# Substitutions in a minibinder against a phosphotyrosine protein phosphatase domain

The target is a phosphotyrosine protein phosphatase I domain-containing protein from Clostridiaceae.

Target sequence: MKMAFVCNGSSARAQMAAAIGREFFKDAEISAVGSLEGETLDPMVTKVLSEDGISTENLTLKTLFDMDFDLDYALIVGCDEGGCPLVFADKVIEWDFITNLKEQGEEAYVEAKNQLKEEIKKFYMETFAS

Starting binder sequence: GNFEASLTPPEEVEYDEDLKEGLALFVFYIYITEDGEEKEYQLKVPAPKIESEEELERAKEKAEKLKKKIKKGFEKRGVEVEVDDVEIYNN

Structure prediction before any mutation:
């Protein structure tokens, strides 16, 4: 199963969502996608997730320019001034509740983490629980 | 076949303030034919600021690759599509 968490712009929210998603969807190929080439793992994403024991090791980072367009699930988690990204998947879900993390402090990252944990759990239970 | 995506209608295109923060913007014009009617959509993709001729050539190559992927993605799903030349805005 191929799954991507996608932002149009910085991928910090997608990185956080993908790491959380790996805790639920253990057999999925999961990628974090943004549009800004050269991005690396955001240290604040790793910091706030580590407080919950969630690893960011070996997280797959891609851009909209090199992402796979044959996905089972694409979850749009970042729609900013550039708008929402174009993605192709069997199912596309748009979550527009996460505020852009650019130049934000740790509290914003913690809030985004809590929102994503709640929404990803709901998505998992609704999709894969009987 | 699913192709769920965000597409901006033509009259709602505005260049945003991210161009002022050292970003470039790719704008793709996508024409989709539905029930014999052609509709125009715009896709805006932020990218790193372009600061040299070498970076511009790389940006054009990336834009062309993505244009082809978008066209192929729609065509694989049975959608009649044309993707026009991409515009690259740099601030």
């Amino acid at each position: 199963m191929k799954m991507a968490f996608v932002c149009n712009g910085s991928s910090a929210r997608a990185q956080m969502a993908a790491a959380i998603g790996r805790e639920f969807f253990k057999d999925a190929e999961i990628s974090a996608v943004g549009s800004l080439e050269g991005e690396t793992l955001d240290p604040m994403v790793t910091k706030v997730l580590s407080e919950d024991g969630i690893s960011t090791e070996n997280l797959t980072l891609k851009t909209l320019f090199d992402m796979d367009f044959d996905l089972d699930y694409a979850l749009i988690v970042g729609c900013d001034e550039g708008g929402c990204p174009l993605v192709f998947a069997d199912k596309v879900i748009e979550w527009d509740f996460i505020t852009n993390l650019k130049e934000q402090g740790e509290e914003a990252y913690v809030e985004a983490k809590n929102q994503l944990k709640e929404e990803i759990k709901k998505f998992y239970m609704e999709t894969f629980a009987s | 076949g699913n192709f769920e995506a965000s597409l901006t209608p033509p009259e709602e295109v505005e260049y945003d303030e991210d161009l002022k923060e050292g970003l470039a913007l790719f704008v793709f014009y996508i024409y989709i034919t539905e029930d014999g009617e052609e509709k125009e959509y715009q896709l805006k993709v932020p990218a790193p600021k372009i600061e040299s001729e070498e970076e511009l050539e790389r940006a054009k190559e990336k834009a062309e690759k993505l244009k082809k992927k978008i066209k192929k993605g729609f065509e694989k799903r049975g959608v009649e599509v044309e993707v026009d030349d991409v515009e690259i805005y740099n601030n």

All structures and binding effects described here are predicted by computation rather than measured in a laboratory.

## Trial 1: Leu23→Val, Val45→Gln

In the binder, loop residue Leu23 grazes target Leu36, and Val45, in the second strand, rests against target Phe65. The variant is predicted to bind far more weakly than the starting design, which remains the incumbent. No reliable pose emerges. A polar amide may be a poor neighbour for the aromatic ring, although either substitution could be responsible.

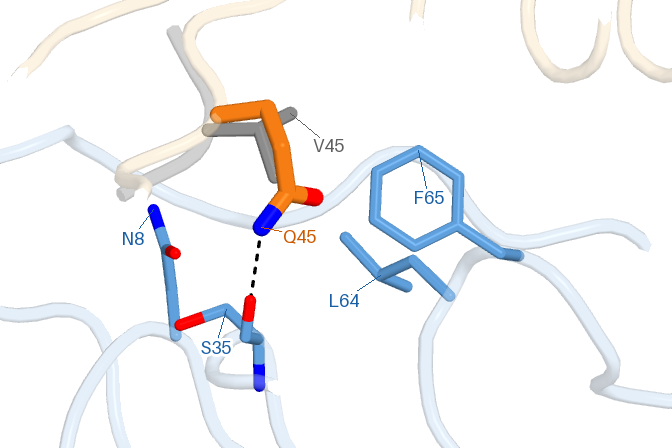
Val45→Gln near target Ser35, Leu64 and Phe65, with the old side chain gray, the new one orange and target residues blue. Each close-up shows one of several predicted models, with close polar atoms joined by dashes; some don't hold up in repeat predictions, and the text doesn't count them.

## Trial 2: Ala47→Gly, Lys69→Arg

Strand residue Ala47 lies at the edge of target Ser35 and Leu36. Lys69, on the second helix, hydrogen-bonds to the target backbone at Phe65 and Met67 and leans on target Phe69. Predicted binding is improved, and both substitutions are carried forward. The new residues keep the same partners. Arginine's several hydrogen-bond donors may serve these backbone carbonyls better, but glycine could also contribute.

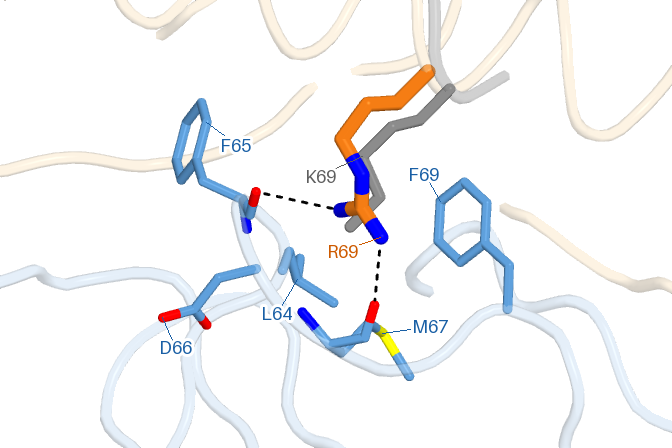
Lys69→Arg with target Phe65, Met67 and Phe69.

## Trial 3: Asp18→Ser, Leu66→Val, Ile70→Asp, Phe74→Gln

Asp18, on the first helix, is in slight contact with target Glu81. On the second helix, Leu66 meets target Phe65, Ile70 meets target Leu86, and Phe74 covers target Leu86 and Phe88. The modelled interaction gets much weaker, and the binder cannot be placed with confidence. Shrinking one hydrophobic side chain and making two others polar probably spoils the face that covers this nonpolar patch.

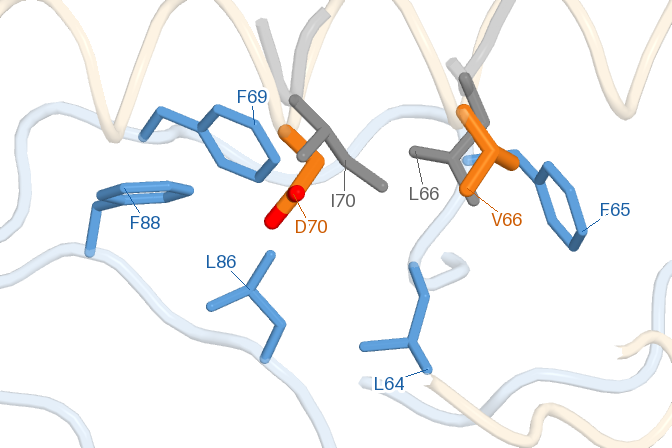
Leu66→Val and Ile70→Asp, laid onto the incumbent's pose, near target Phe65, Phe69, Leu86 and Phe88.

## Trial 4: Asp18→Gly, Leu23→Val, Pro46→Lys, Leu66→Ile

Asp18 brushes target Glu81, while Leu23 and Leu66 contact target Leu36 and Phe65, respectively. Pro46, in the second strand, sits against target Asn8 and hydrogen-bonds through its backbone to target Ser35. This combination is predicted to bind far worse. Its pose is too uncertain to interpret. Leu23→Val is shared with trial 1, but is never tested alone.

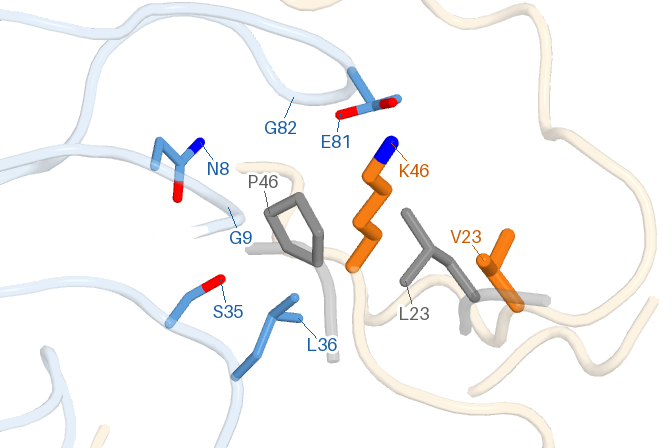
Pro46→Lys and Leu23→Val, laid onto the incumbent's pose, near target Asn8, Ser35 and Leu36.

## Trial 5: Ser6→Pro, Arg69→Lys

Ser6, in the N-terminal loop, only skims target Pro85. Arg69 bonds to the target backbone at Phe65 and Met67 and lies against target Phe69. Predicted binding is reduced. Pro6 reaches target Ile76, but Lys69 retains only the Met67 hydrogen bond, and binder Arg77 loses its bond to the backbone of target Phe69. Together with trial 2, this suggests a preference for arginine, without isolating it.

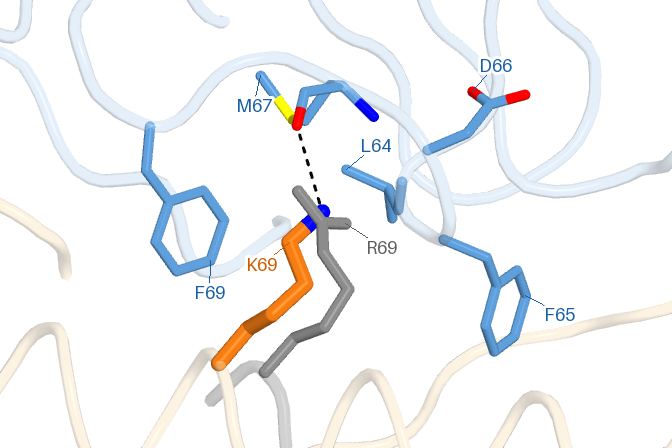
Arg69→Lys with target Phe65, Met67 and Phe69.

## Trial 6: Glu21→Gln, Pro46→Asp, Leu66→Tyr, Arg69→Pro

Glu21, on the first helix, has no persistent partner. Pro46 engages target Asn8 and Ser35, Leu66 touches target Phe65, and Arg69 bonds to the target backbone at Phe65 and Met67. The variant is predicted to bind more weakly. It adopts another pose, with Gln21 bonding to target Asn8, Asp46 to target Leu86 and Tyr66 to the backbone of target Phe65. Proline cannot donate the hydrogen bonds that Arg69 made and tends to disrupt helices, which may contribute.

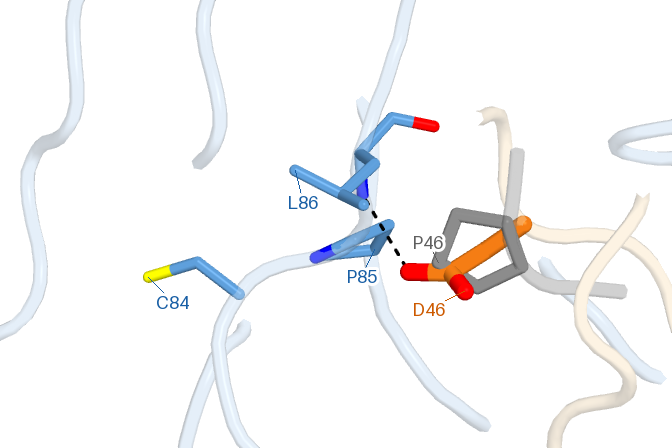
Pro46→Asp near target Pro85 and Leu86, with the earlier binder laid onto the variant's pose.

## Trial 7: Lys20→Arg, Leu43→Ile

Lys20, on the first helix, forms a salt bridge with target Glu81, and strand residue Leu43 contacts target Leu86. Predicted binding is sharply reduced. Ile43 still meets that leucine, but Arg20 finds no lasting partner, and binder Pro46 loses its contact with target Asn8 and its bond to target Ser35. These conservative substitutions may have shifted the strand slightly.

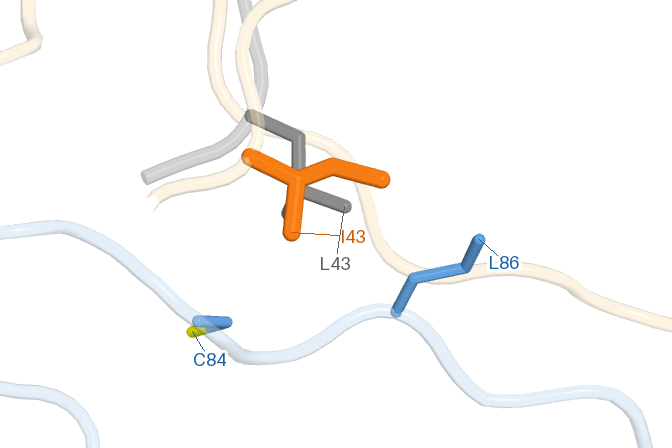
Leu43→Ile with target Cys84 and Leu86.

## Trial 8: Phe3→Ile, Lys44→Tyr, Pro46→Val, Lys62→Pro

Phe3 lightly touches target Phe88 and Ala89. Lys44 contacts target Gly82 and bonds through its backbone to target Asn8, while Pro46 engages target Asn8 and Ser35. Lys62, on the second helix, lies on target Phe65 and pairs with target Glu37. The design is predicted to bind much more weakly. Ile3 remains peripheral, and Tyr44 and Val46 preserve the backbone bonds, but Pro62 forfeits the salt bridge. That loss and a proline within the helix are plausible causes.

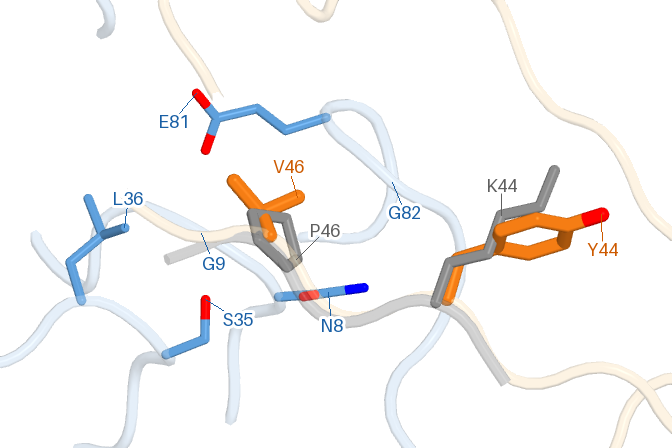
Pro46→Val and Lys44→Tyr near target Asn8, Ser35, Glu81 and Gly82.

## Trial 9: Leu23→Thr, Phe26→Asn, Leu43→Trp, Phe74→Ile

All four original residues make hydrophobic contacts: Leu23 with target Leu36, Phe26 of the first strand with target Phe65, Leu43 with target Leu86, and Phe74 with target Leu86 and Phe88. The modelled interaction gets far weaker, leaving no dependable pose. Polar replacements and altered bulk could disturb both the interface and the binder's own core.

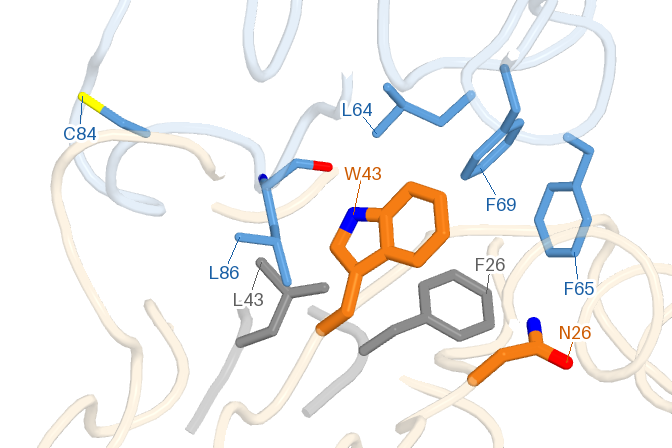
Leu43→Trp and Phe26→Asn near target Phe65, Phe69 and Leu86.

## Trial 10: Phe3→Ile, Pro48→Lys

Phe3 is on the fringe of target Phe88 and Ala89, and loop residue Pro48 rests on target Leu36. Predicted binding is essentially unchanged, so the incumbent stays. Ile3 settles against target Phe88, and Lys48 touches target Glu37 without forming a salt bridge. Both positions appear tolerant, which makes Phe3→Ile an unlikely cause of the decline in trial 8.

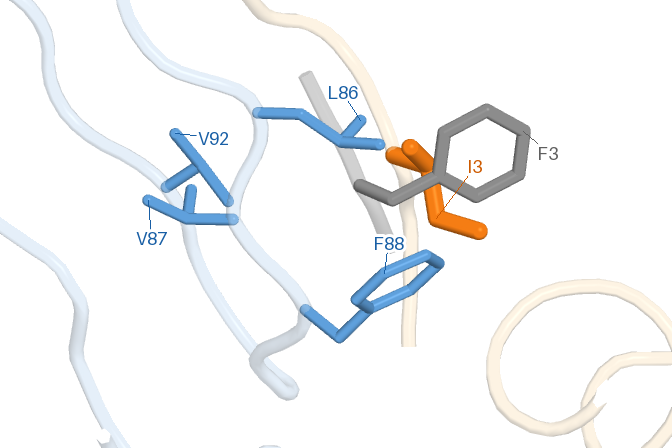
Phe3→Ile with target Val87, Phe88 and Val92.

## Trial 11: Arg69→Asn, Phe74→Trp

Arg69 reaches the target backbone at Phe65 and Met67, and Phe74 spans target Leu86 and Phe88. The variant is predicted to bind much worse. No convincing placement is found. Asparagine may be too short to make the same bonds, and tryptophan may be too bulky for the space that phenylalanine occupies.

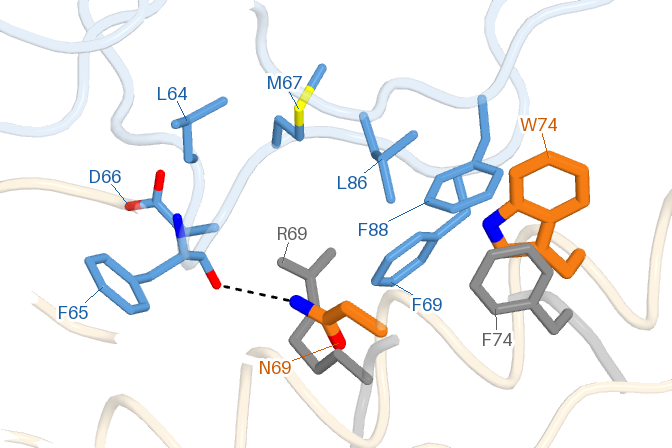
Arg69→Asn and Phe74→Trp near target Phe65, Met67, Leu86 and Phe88.

## Trial 12: Asp18→Tyr, Lys44→Ala, Pro48→Val, Gly73→Ala

Asp18 sits marginally against target Glu81, Lys44 engages target Asn8 and Gly82, and Pro48 contacts target Leu36. Gly73, on the second helix, scarcely reaches target Phe88. This variant is predicted to bind more tightly and becomes the incumbent.

Tyr18 lies on target Gly82 and hydrogen-bonds to its backbone, while Ala73 touches target Phe69 and Phe88. Ala44 keeps the backbone bond to target Asn8, Val48 stays on target Leu36, and binder Glu21 gains a salt bridge with target Lys102. Removing an acid near a glutamate and adding a helix-favoring methyl group between aromatic rings could both help, though neither is tested separately.

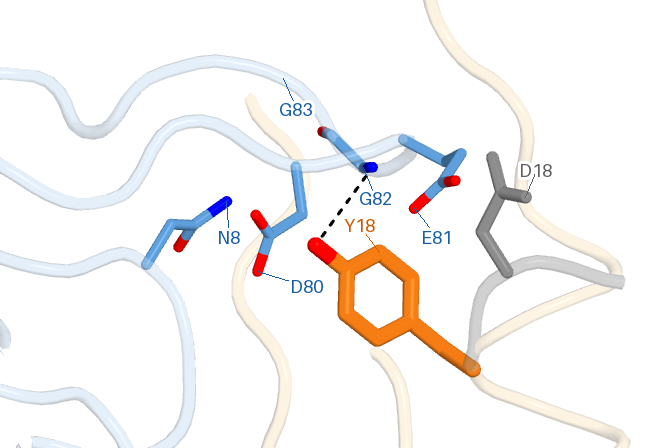
Asp18→Tyr near target Asn8, Glu81 and Gly82, with the earlier binder laid onto the variant's pose.

## Trial 13: Val45→Pro, Pro46→Val

Val45 contacts target Phe65, and Pro46 lies against target Asn8 and Gly9 while bonding to target Ser35. The exchange is predicted to bind worse. Pro45 takes over the Ser35 bond, Val46 moves onto target Leu64 and Phe65, and binder Gly47 pairs with the target backbone at Ser35 and Glu37. The strand seems to slip, and binder Tyr18 loses its hold on target Gly82.

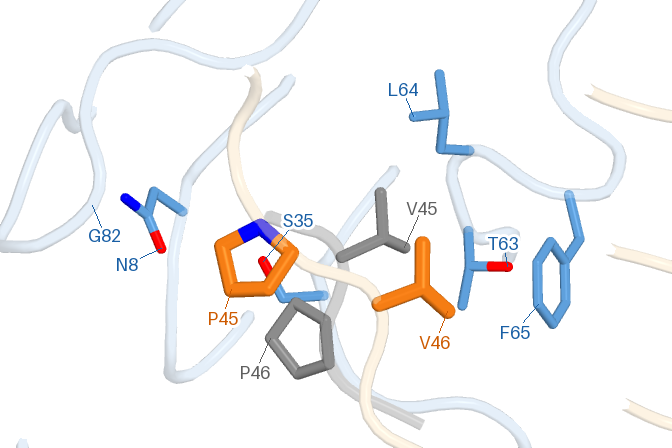
Val45→Pro and Pro46→Val near target Ser35, Leu64 and Phe65, with the earlier binder laid onto the variant's pose.

## Trial 14: Pro46→Val, Glu64→Lys

Pro46 engages target Asn8, Gly9 and Ser35, whereas Glu64, on the second helix, makes no regular contact. Predicted binding is reduced. Lys64 also stays clear of the target, while Val46 turns to target Leu64 and Phe65, and the binder's N-terminal loop loses contacts with target Phe88 and Val92. Valine is the likelier cause, perhaps because it is drawn toward the hydrophobic patch.

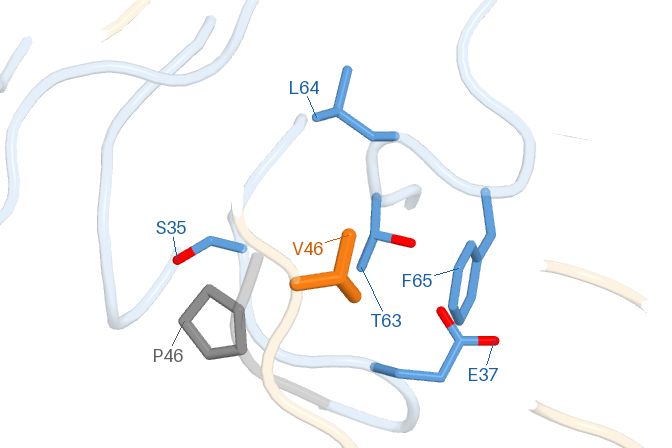
Pro46→Val near target Ser35, Leu64 and Phe65, with the earlier binder laid onto the variant's pose.

## Trial 15: Leu7→Ile, Pro46→Glu

Loop residue Leu7 contacts target Leu86, and Pro46 adjoins target Asn8, Gly9 and Ser35. The modelled interaction stays about as strong, and neither substitution is kept. Ile7 makes only slight contact, but Glu46 bonds through its backbone to target Asn8 and Ser35. Proline is thus not essential, and keeping the strand in place may matter more.

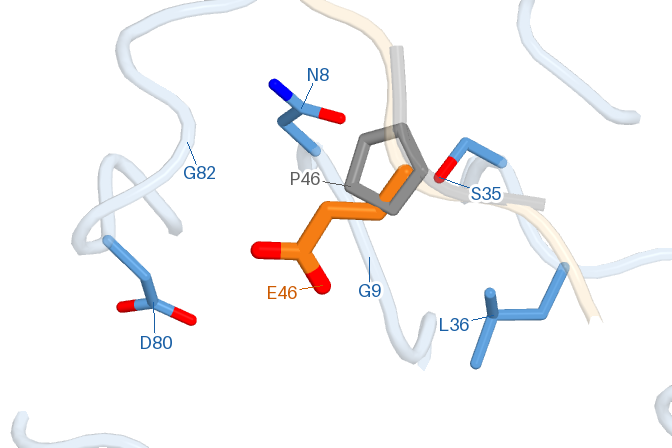
Pro46→Glu with target Asn8, Gly9 and Ser35.

## Trial 16: Ala5→Lys, Leu7→Phe

In the N-terminal loop, Ala5 rests on target Phe88 and Leu7 on target Leu86. The variant is predicted to bind about as well as the incumbent, which is retained. Lys5 only brushes target Val87, Phe88 and Val92, while Phe7 maintains the leucine contact. The loop appears to accept larger side chains without profiting from them.

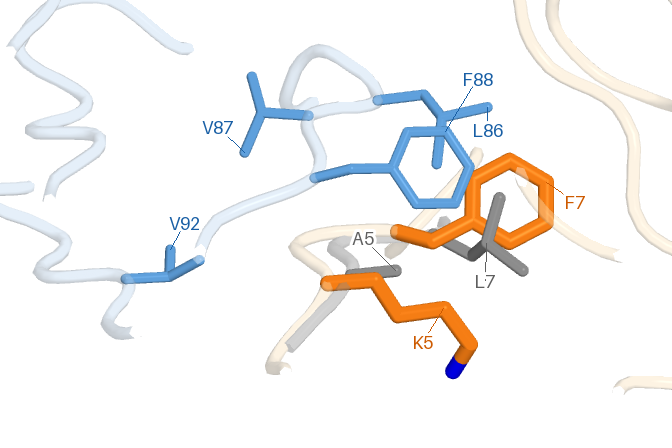
Ala5→Lys and Leu7→Phe near target Leu86, Phe88 and Val92.

## Trial 17: Thr8→Val, Leu43→Tyr, Pro46→Val, Ile70→Thr

Loop residue Thr8 grazes target Gly83 and Cys84, Leu43 meets target Leu86, Pro46 engages target Asn8, Gly9 and Ser35, and Ile70 contacts target Phe69 and Leu86. The modelled interaction gets weaker. Val8 fits more closely and Tyr43 gains a backbone bond to target Leu86, but Thr70 largely withdraws from the target. Val46 again shifts to target Leu64 and Phe65, and binder Tyr18 releases target Gly82. Strand displacement and poorer helix packing probably outweigh the gains.

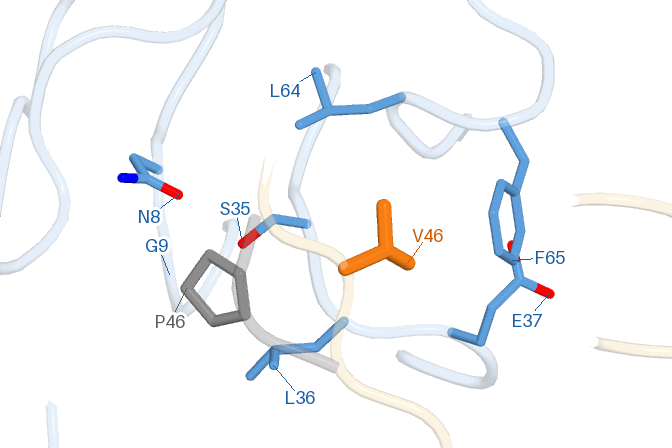
Pro46→Val near target Asn8, Ser35, Leu64 and Phe65.

## Trial 18: Glu12→Gln, Arg77→Leu

Loop residue Glu12 has a marginal contact with target Glu81. Arg77, on the second helix, bonds to the backbone of target Phe69, pairs with target Asp70 and touches target Phe88. Predicted binding is practically unchanged, and the incumbent stands. Gln12 has no stable partner, Leu77 keeps only the Phe88 contact, and binder Lys76 also loses its salt bridge to target Asp70. These polar interactions seem to contribute little.

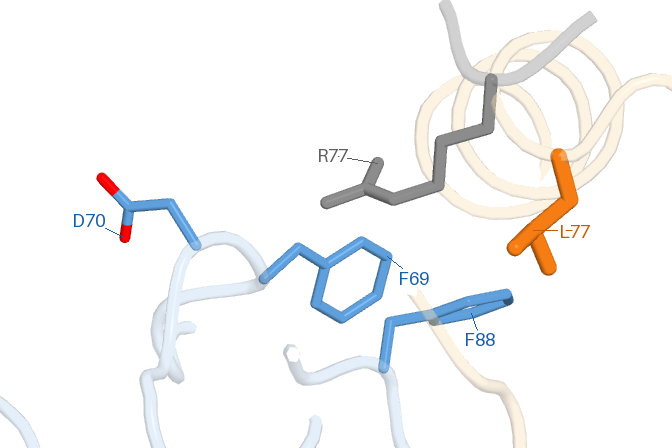
Arg77→Leu with target Phe69, Asp70 and Phe88.

## Trial 19: Leu43→Ser, Lys49→Pro

Leu43 lies against target Leu86, while loop residue Lys49 has no consistent contact. The variant is predicted to bind better, and both substitutions are kept. Ser43 hardly touches the target, and Pro49 remains away from it. Elsewhere in the binder, Glu4 pairs with target Lys91, Glu14 gains a backbone bond to target Gly82, and Val45 reaches target Leu64, although Arg77 loses contacts. The substituted residues' own contacts do not explain the gain. A smaller side chain may let the strand settle, or proline may stiffen the loop.

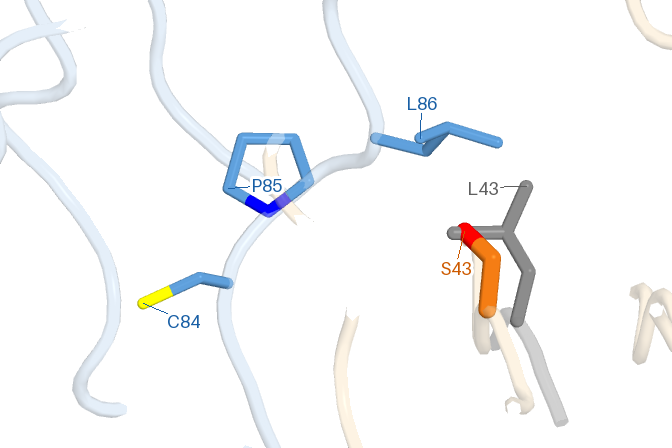
Leu43→Ser with target Cys84, Pro85 and Leu86.

## The resulting design

The best design overall comes from trial 19 and carries Asp18→Tyr, Leu43→Ser, Lys44→Ala, Ala47→Gly, Pro48→Val, Lys49→Pro, Lys69→Arg and Gly73→Ala. It is predicted to bind far more tightly than the starting design, and its interface is modelled with confidence.

Final binder sequence: GNFEASLTPPEEVEYDEYLKEGLALFVFYIYITEDGEEKEYQSAVPGVPIESEEELERAKEKAEKLKKRIKKAFEKRGVEVEVDDVEIYNN

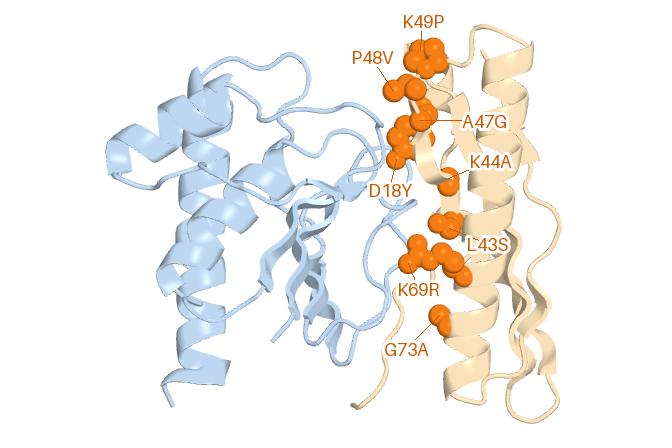
The final complex, with the target pale blue, the binder pale orange and side chains that differ from the start as orange spheres.

## What the predictions favor

The predictions favor hydrophobic cover over target Leu64, Phe65, Phe69, Leu86 and Phe88, supplied by binder Phe26, Val45, Leu66, Ile70, Ala73 and Phe74. Around this patch, they favor arginine at binder position 69 to reach the target backbone, Lys62 opposite target Glu37, and the neutral, hydrogen-bonding Tyr18 beside target Glu81 and Gly82.

The binder's second strand does best when its backbone bonds to target Asn8 and Ser35, with small residues at 43 and 44 and proline or glutamate at 46. Binder positions 3, 5, 7, 48 and 77 appear more forgiving.

Although each was tried alongside other substitutions, the predictions argue against polar residues on the binder's hydrophobic face, prolines within its second helix, valine at 46, and replacing Leu23 or Phe74.